Q: How does this 65-residue minibinder sit on its target, a type III secretion system cytoplasmic protein from the Pseudomonas syringae group?

Target, possibly a single domain: MAQTSAEVDRYLAGLETSLAELALGIARQVLGEIDERERLLRCTAQALAAFRQDQALTLHVPGTEVEGLRQHLAHAPLPLHSLSIGGDDQLEAGQARLGGPAGSVELGLEAQLDNLRRALLPLAEGDSR

Starting binder: NPGDSPETKIIKRIVKWILAYIKFILTLIQKNYDPDDVDSDNLKRVAREVRAALKLIDEITEALS

Predicted structure:
Amino acid sequence: MAQTSAEVDRYLAGLETSLAELALGIARQVLGEIDERERLLRCTAQALAAFRQDQALTLHVPGTEVEGLRQHLAHAPLPLHSLSIGGDDQLEAGQARLGGPAGSVELGLEAQLDNLRRALLPLAEGDSR
Amino acid sequence: NPGDSPETKIIKRIVKWILAYIKFILTLIQKNYDPDDVDSDNLKRVAREVRAALKLIDEITEALS
Repeated sequence: MAQTSAEVDRYLAGLETSLAELALGIARQVLGEIDERERLLRCTAQALAAFRQDQALTLHVPGTEVEGLRQHLAHAPLPLHSLSIGGDDQLEAGQARLGGPAGSVELGLEAQLDNLRRALLPLAEGDSR
Repeated sequence: NPGDSPETKIIKRIVKWILAYIKFILTLIQKNYDPDDVDSDNLKRVAREVRAALKLIDEITEALS
């Protein structure tokens, strides 16, 4: 009885990493259904709160995405910021970075998933530390 | 259910853990994507799918009680 309960507890503790990975896999599928430009623009708008309103900021994206983003922002500007769109050939598809004099924030899909992973830490750490 | 076998209790515990992780992550996504708050048809569709999934999770969780 006691040994069987301890065996179940050990088995469930071994599942914690797998459960976090499952949850993140589901998040990847859900976020992957969102149009990449719409996801990026929403993440950018949310990140702008971390910067002063008078800072000159650049949203860095793969070079092929620059013109489409500029055309979109001409019709639907983000909150009051001096925001420029810049190409960066070192960025792969799905990567993006918002940067300025005070620092930068990664906004790509993998960065968003990393933020979600960090939010899962309280659930995963409840068993051991 | 007080009449559940030990095996059933273990399975229910595992399922509840899975549902808790899925509910947590979907709730975080829902905070960013409210179908009443977004303009695009794509975002509205995805936000509605998340809302529906959360409702299903709550129904399954209640059924496991």

A: The binder's first helix lies along a largely hydrophobic surface that includes target Leu19, Ala23, Leu116 and Leu120. A loop leads to its second helix, which meets target Glu33 and Ile34. All structures and binding changes here are computed, not measured.

Q: I'm considering the variant with leucine in place of Asp34. Does it bind better or worse than the start?

A: Better, by prediction, so it becomes the current lead. The aspartate in this binder loop has no steady target contact, while leucine grazes target Ile34. Nearby, binder Pro35 replaces Asn32 and Tyr33 against target Arg42, and binder Tyr33 meets target Arg39 and Cys43. The benefit may come from this rearrangement.

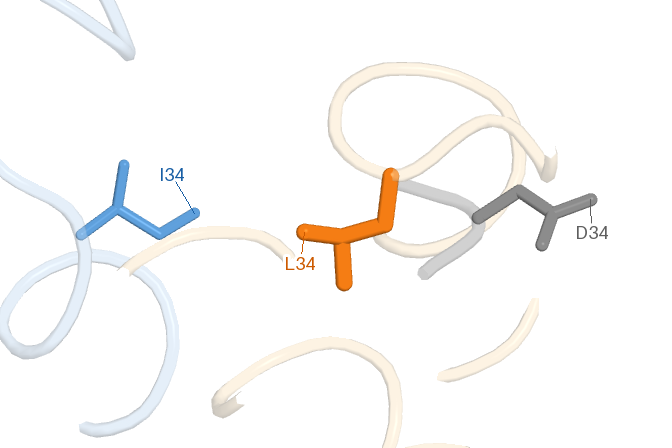
Leucine in place of Asp34 near target Ile34, with the old side chain gray, the new one orange and the target blue. In every panel, a dashed line is a polar contact in that particular model; the text goes by what most predictions agree on, which may be fewer bonds.

Q: Does alanine in place of Ile25 do anything to binding?

A: Yes, it weakens predicted binding, so the isoleucine stays. From the first helix, it reaches target Ala23, Ala27, Leu116 and Leu120. Alanine only brushes the two alanines, probably leaving this hydrophobic patch underfilled.

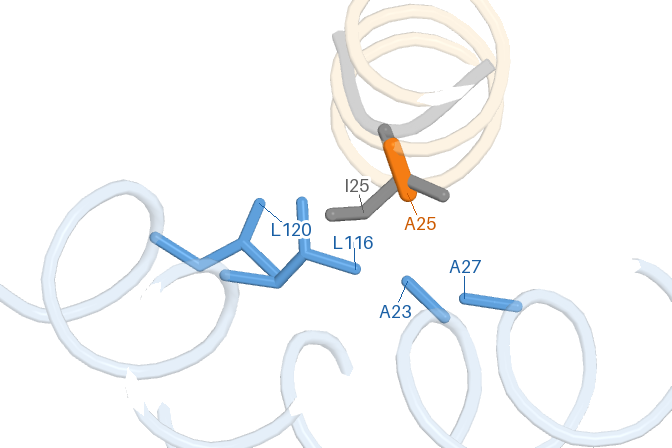
Alanine in place of Ile25, with target Ala23, Ala27, Leu116 and Leu120.

Q: With alanine in place of Ile18 and lysine in place of Glu49, does the binder hold on as well as before?

A: Yes, and even better in the prediction, so both mutations join the current lead. On the second helix, Glu49 puts a negative charge beside target Glu33, whereas lysine forms a salt bridge with it. On the first, Ala18 gives up most of the contact with target Leu19. Turning repulsion into attraction is the likelier explanation, but neither mutation is assessed alone.

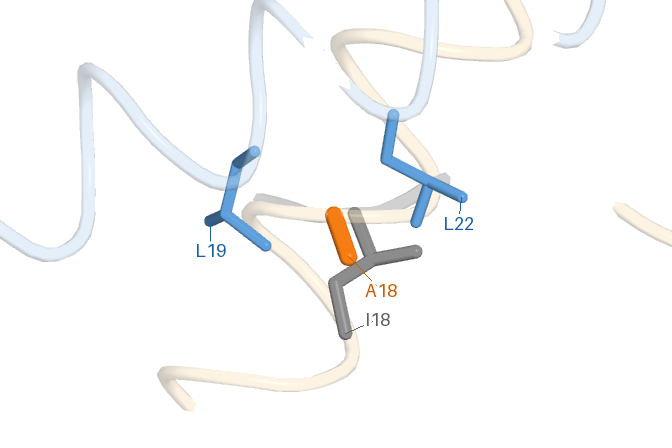
Alanine in place of Ile18, with target Leu19 and Leu22.

Q: Where does a variant with arginine in place of Trp17 and lysine in place of Phe24 stand against the current lead?

A: Ahead in predicted binding, and both first-helix mutations are carried forward. Trp17 lies against target Leu12, Leu15, Glu16 and Leu19. Arginine keeps Leu19, forms salt bridges with target Glu16 and Glu125, and hydrogen-bonds to the backbone of target Leu123. Lys24 retains target Leu120 but loses Ala119.

Binder Ile10, Arg13 and Ile14 also engage target Val8, Asp9 and Leu12, respectively. Better charge matching plausibly helps, though the two mutations cannot be separated.

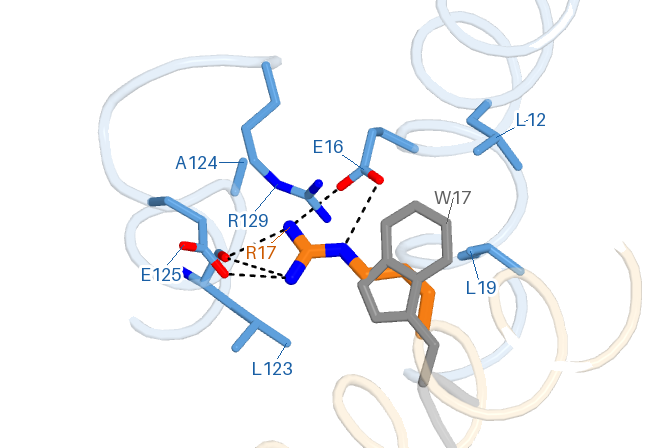
Arginine in place of Trp17, with target Leu12, Glu16, Leu19, Leu123 and Glu125.

Q: With alanine in place of Ile25 in this new lead, how well does it bind?

A: About as well as before, by prediction, and the mutation is not kept. Alanine retains only target Leu120, while binder Ile22 picks up target Ala23. The contacts gained since the earlier alanine variant may make the loss easier to absorb.

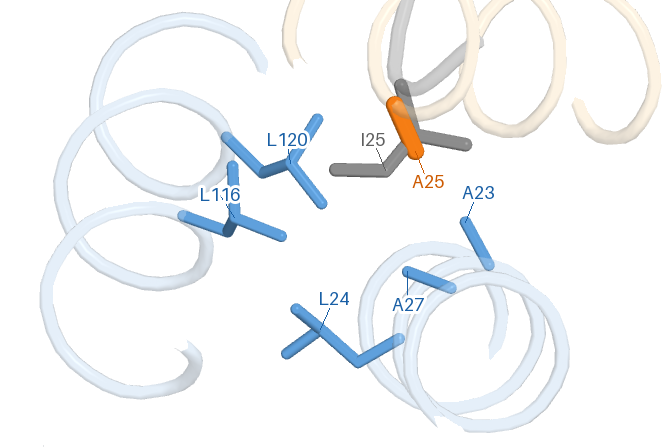
Alanine in place of Ile25, with target Ala23, Leu24, Ala27, Leu116 and Leu120.

Q: How does glutamine in place of Lys31 affect the bound state?

A: Its computed stability is essentially unaltered, and Lys31 stays. This first-helix lysine only skims target Gln46, and glutamine finds no lasting partner, so little seems to be at stake.

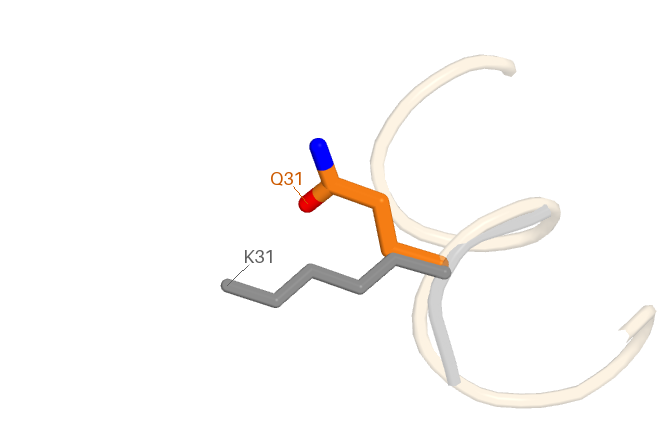
Glutamine in place of Lys31, with no target residue near enough to draw.

Q: Is binding better or worse with leucine in place of Lys24 and tryptophan in place of Ile25?

A: Worse; predicted binding drops, and the current lead stands. Leu24 meets target Leu120 just as lysine does. Tryptophan keeps the isoleucine's partners and adds target Leu24 and Arg117, but binder Arg17 and Tyr21 lose their packing against target Leu19. The bulky ring may nudge the helix out of position, although the leucine could also contribute.

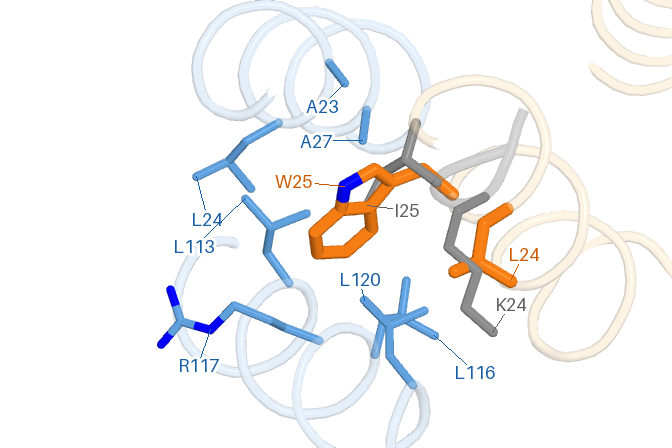
Tryptophan in place of Ile25 and leucine in place of Lys24, with target Ala23, Leu24, Leu116, Arg117 and Leu120.

Q: Do valine in place of Ile25 and tryptophan in place of Val50 change binding at all?

A: Yes, they are predicted to weaken it greatly, and neither is kept. In the current lead, Ile25 covers its hydrophobic patch and Val50, on the second helix, just reaches target Val30. The variant cannot be placed reliably on the target, so contacts cannot explain the drop.

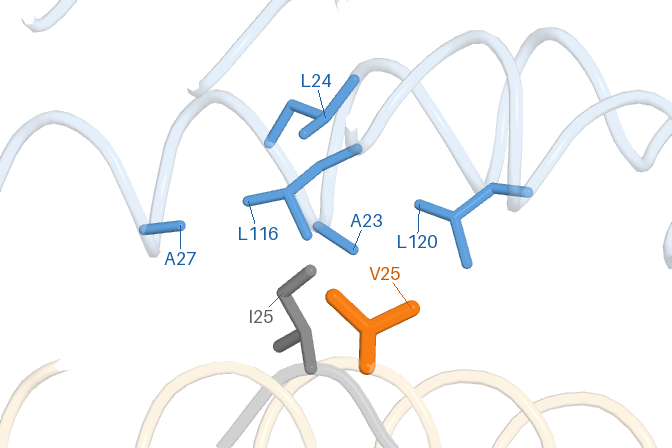
Valine in place of Ile25, with target Ala23, Ala27, Leu116 and Leu120.

Q: Does the binder hold on as well with valine in place of Tyr21 and isoleucine in place of Tyr33?

A: No, it is expected to hold less well, so both first-helix tyrosines stay. Tyr21 hydrogen-bonds to target Glu16 and rests against Leu19, Ala20, Leu120 and Leu123; valine keeps only Leu19 and Leu123. Ile33 still meets target Leu31 and Gln112, but loses Ile34, Arg39, Cys43 and the hydrogen bond to Gln112. Either shorter side chain could be responsible.

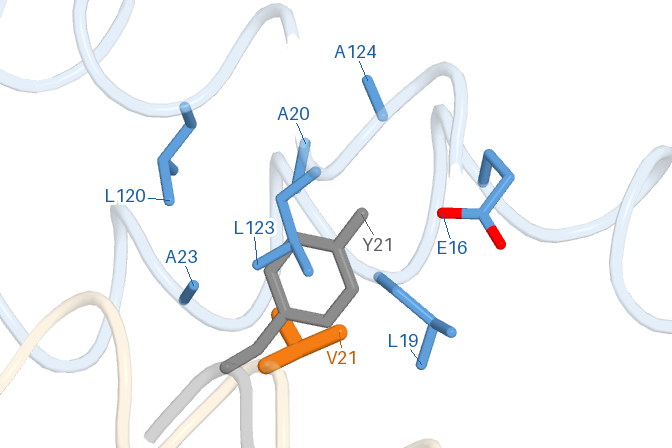
Valine in place of Tyr21, with target Glu16, Leu19, Ala20, Leu120 and Leu123.

Q: Where does the variant with leucine in place of Tyr21 and threonine in place of Asp39 stand?

A: Level with the current lead in predicted binding, and it is not adopted. Leucine loses the hydrogen bond but keeps target Leu19 and Leu120, suggesting that hydrophobic packing can suffice here. Binder position 39, in the loop, has no steady target contact either way.

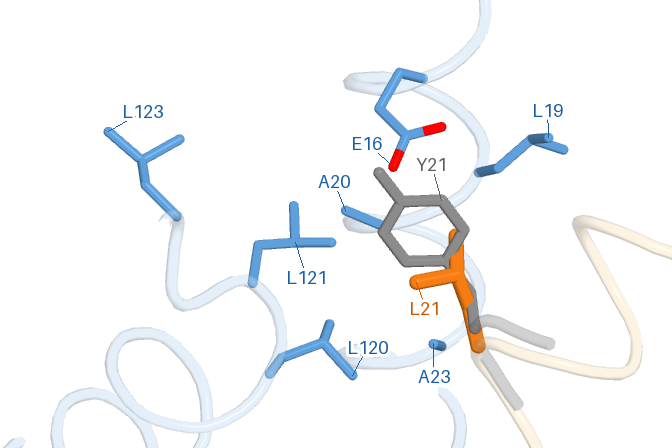
Leucine in place of Tyr21, with target Glu16, Leu19, Leu120 and Leu123.

Q: With leucine in place of Ile10 and asparagine in place of Pro35, how well does it bind?

A: Probably about as well, the prediction says, so the lead is unchanged. Early in the first helix, Leu10 trades packing against target Val8 for glancing contact with Val8 and Leu12. Asn35 loosens the loop's contact with target Arg42, but binder Tyr33 gains a backbone hydrogen bond to that arginine, perhaps compensating.

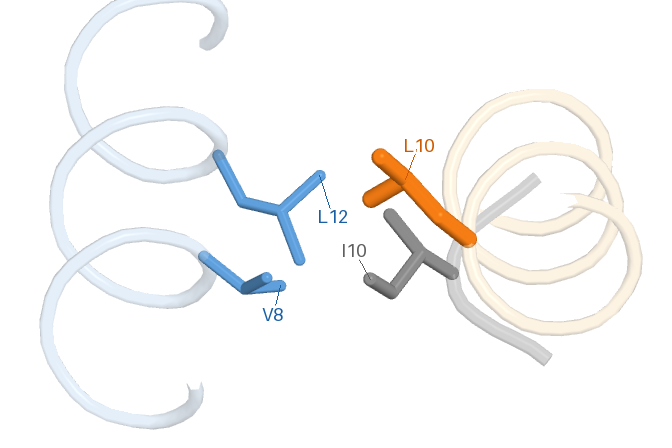
Leucine in place of Ile10, with target Val8 and Leu12.

Q: How would you characterise the impact of tyrosine in place of Leu26?

A: The modelled bound state is about as stable, and Leu26 stays. This first-helix leucine lightly touches target Ile26 and Val30. Tyrosine sits more fully against target Ile26, apparently without a net benefit.

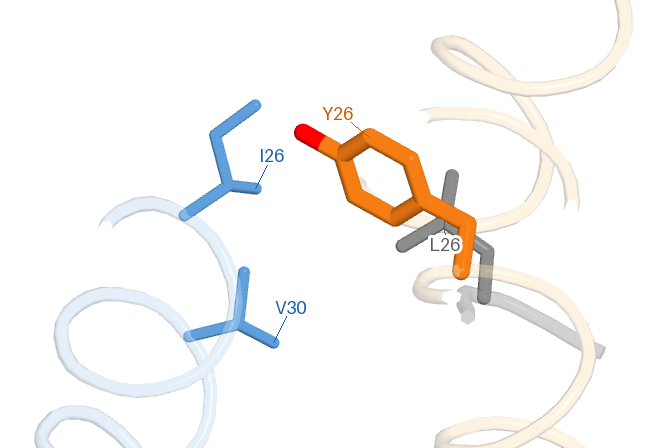
Tyrosine in place of Leu26, with target Ile26 and Val30.

Q: If I order the variant with valine in place of Ile25 and glycine in place of Pro35, should I expect better or worse binding?

A: Neither; predicted binding is about the same, and the lead stands. Valine loses target Leu120 but keeps Ala23, Ala27 and Leu116, while glycine only grazes target Arg42. Tolerance of valine here points to binder Trp50 as the likelier cause of the earlier large drop.

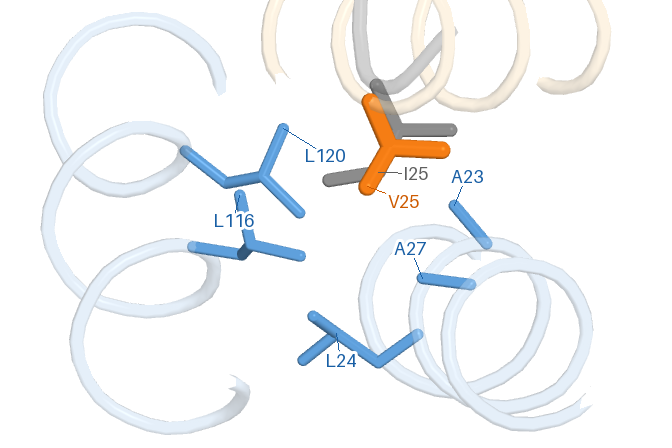
Valine in place of Ile25, with target Ala23, Ala27, Leu116 and Leu120.

Q: Do histidine in place of Arg13 and valine in place of Leu26 do anything to binding?

A: Not really; the pair is computed to be neutral and is not kept. His13 loses the salt bridge to target Asp9, and Val26 loses the light contact with target Ile26 and Val30. These first-helix interactions therefore seem dispensable.

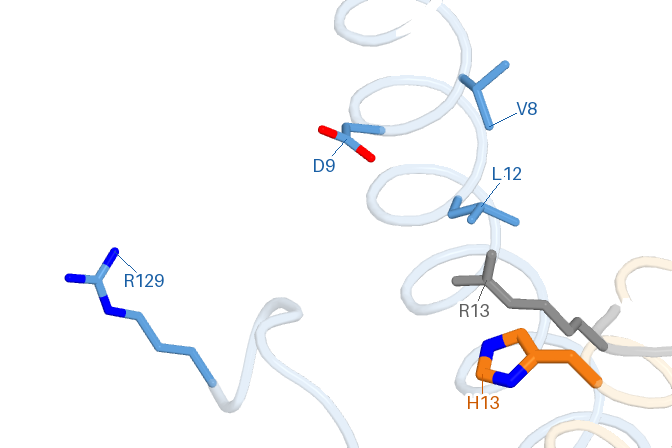
Histidine in place of Arg13, with target Val8, Asp9, Leu12 and Arg129.

Q: With only glycine in place of Pro35, does the binder still hold on as well?

A: Yes, just as well in the prediction, and the current lead keeps proline. Its packing against target Arg42 fades to a slight touch with glycine, suggesting that neither this contact nor proline's rigidity is essential.

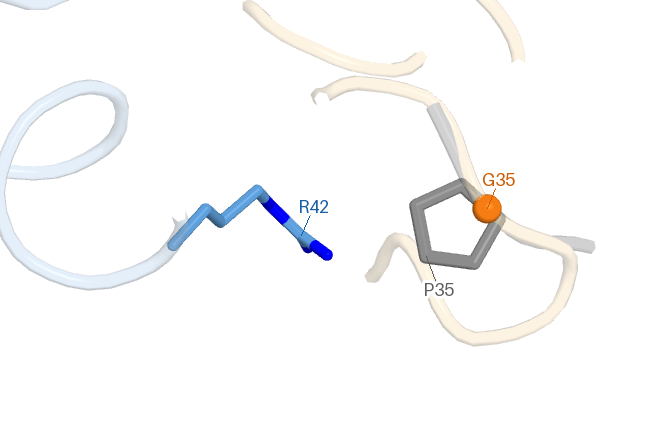
Glycine in place of Pro35, with target Arg42.

Q: Where do histidine in place of Tyr33 and tryptophan in place of Leu43 leave the binder?

A: Behind the current lead in predicted binding, so neither is kept. Histidine retains target Leu31 and Gln112 but loses the tyrosine's other packing and its hydrogen bond. On the second helix, Trp43 keeps target Ile34 and adds Glu38 and Arg42. Both variants that replace binder Tyr33 fare worse, which suggests it matters, though each carries another mutation.

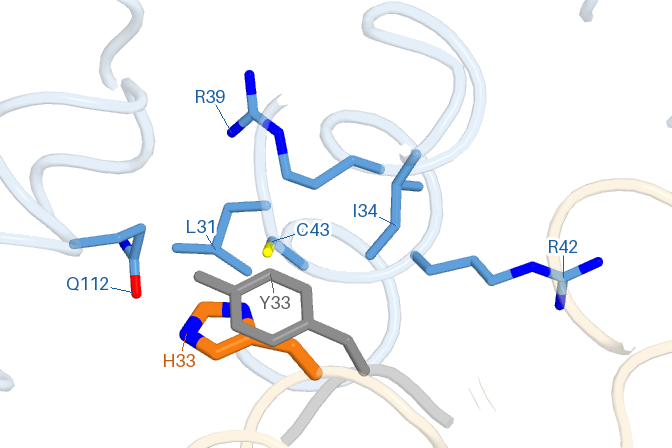
Histidine in place of Tyr33, with target Leu31, Ile34, Arg39, Cys43 and Gln112.

Q: Which design is best overall?

A: The one with arginine in place of Trp17, alanine in place of Ile18, lysine in place of Phe24, leucine in place of Asp34 and lysine in place of Glu49. It is predicted to bind far better than the start, with a confidently modelled interface.

Its sequence: NPGDSPETKIIKRIVKRALAYIKKILTLIQKNYLPDDVDSDNLKRVARKVRAALKLIDEITEALS

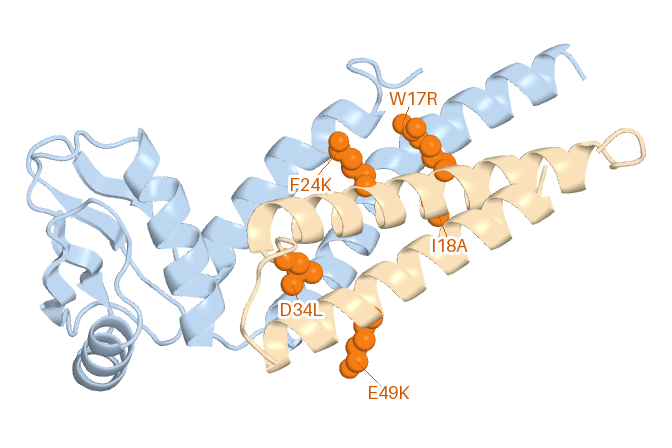
The final complex, with the target pale blue, the binder pale orange and the mutated side chains as orange spheres.

Q: What does this target want from a binder?

A: The predictions favor a hydrophobic face carried by binder positions 21, 25 and 33. That means tyrosine or leucine at 21, a medium aliphatic side chain at 25, where alanine is tolerated in only one background, and probably tyrosine at 33. Around that face, they favor designs with arginine at 17 near target Glu16 and Glu125, lysine at 49 opposite target Glu33, and leucine over aspartate at binder position 34.

On the evidence of paired mutations, they argue against negative charge at binder position 49, smaller side chains at 33, and tryptophan at 25 or 50.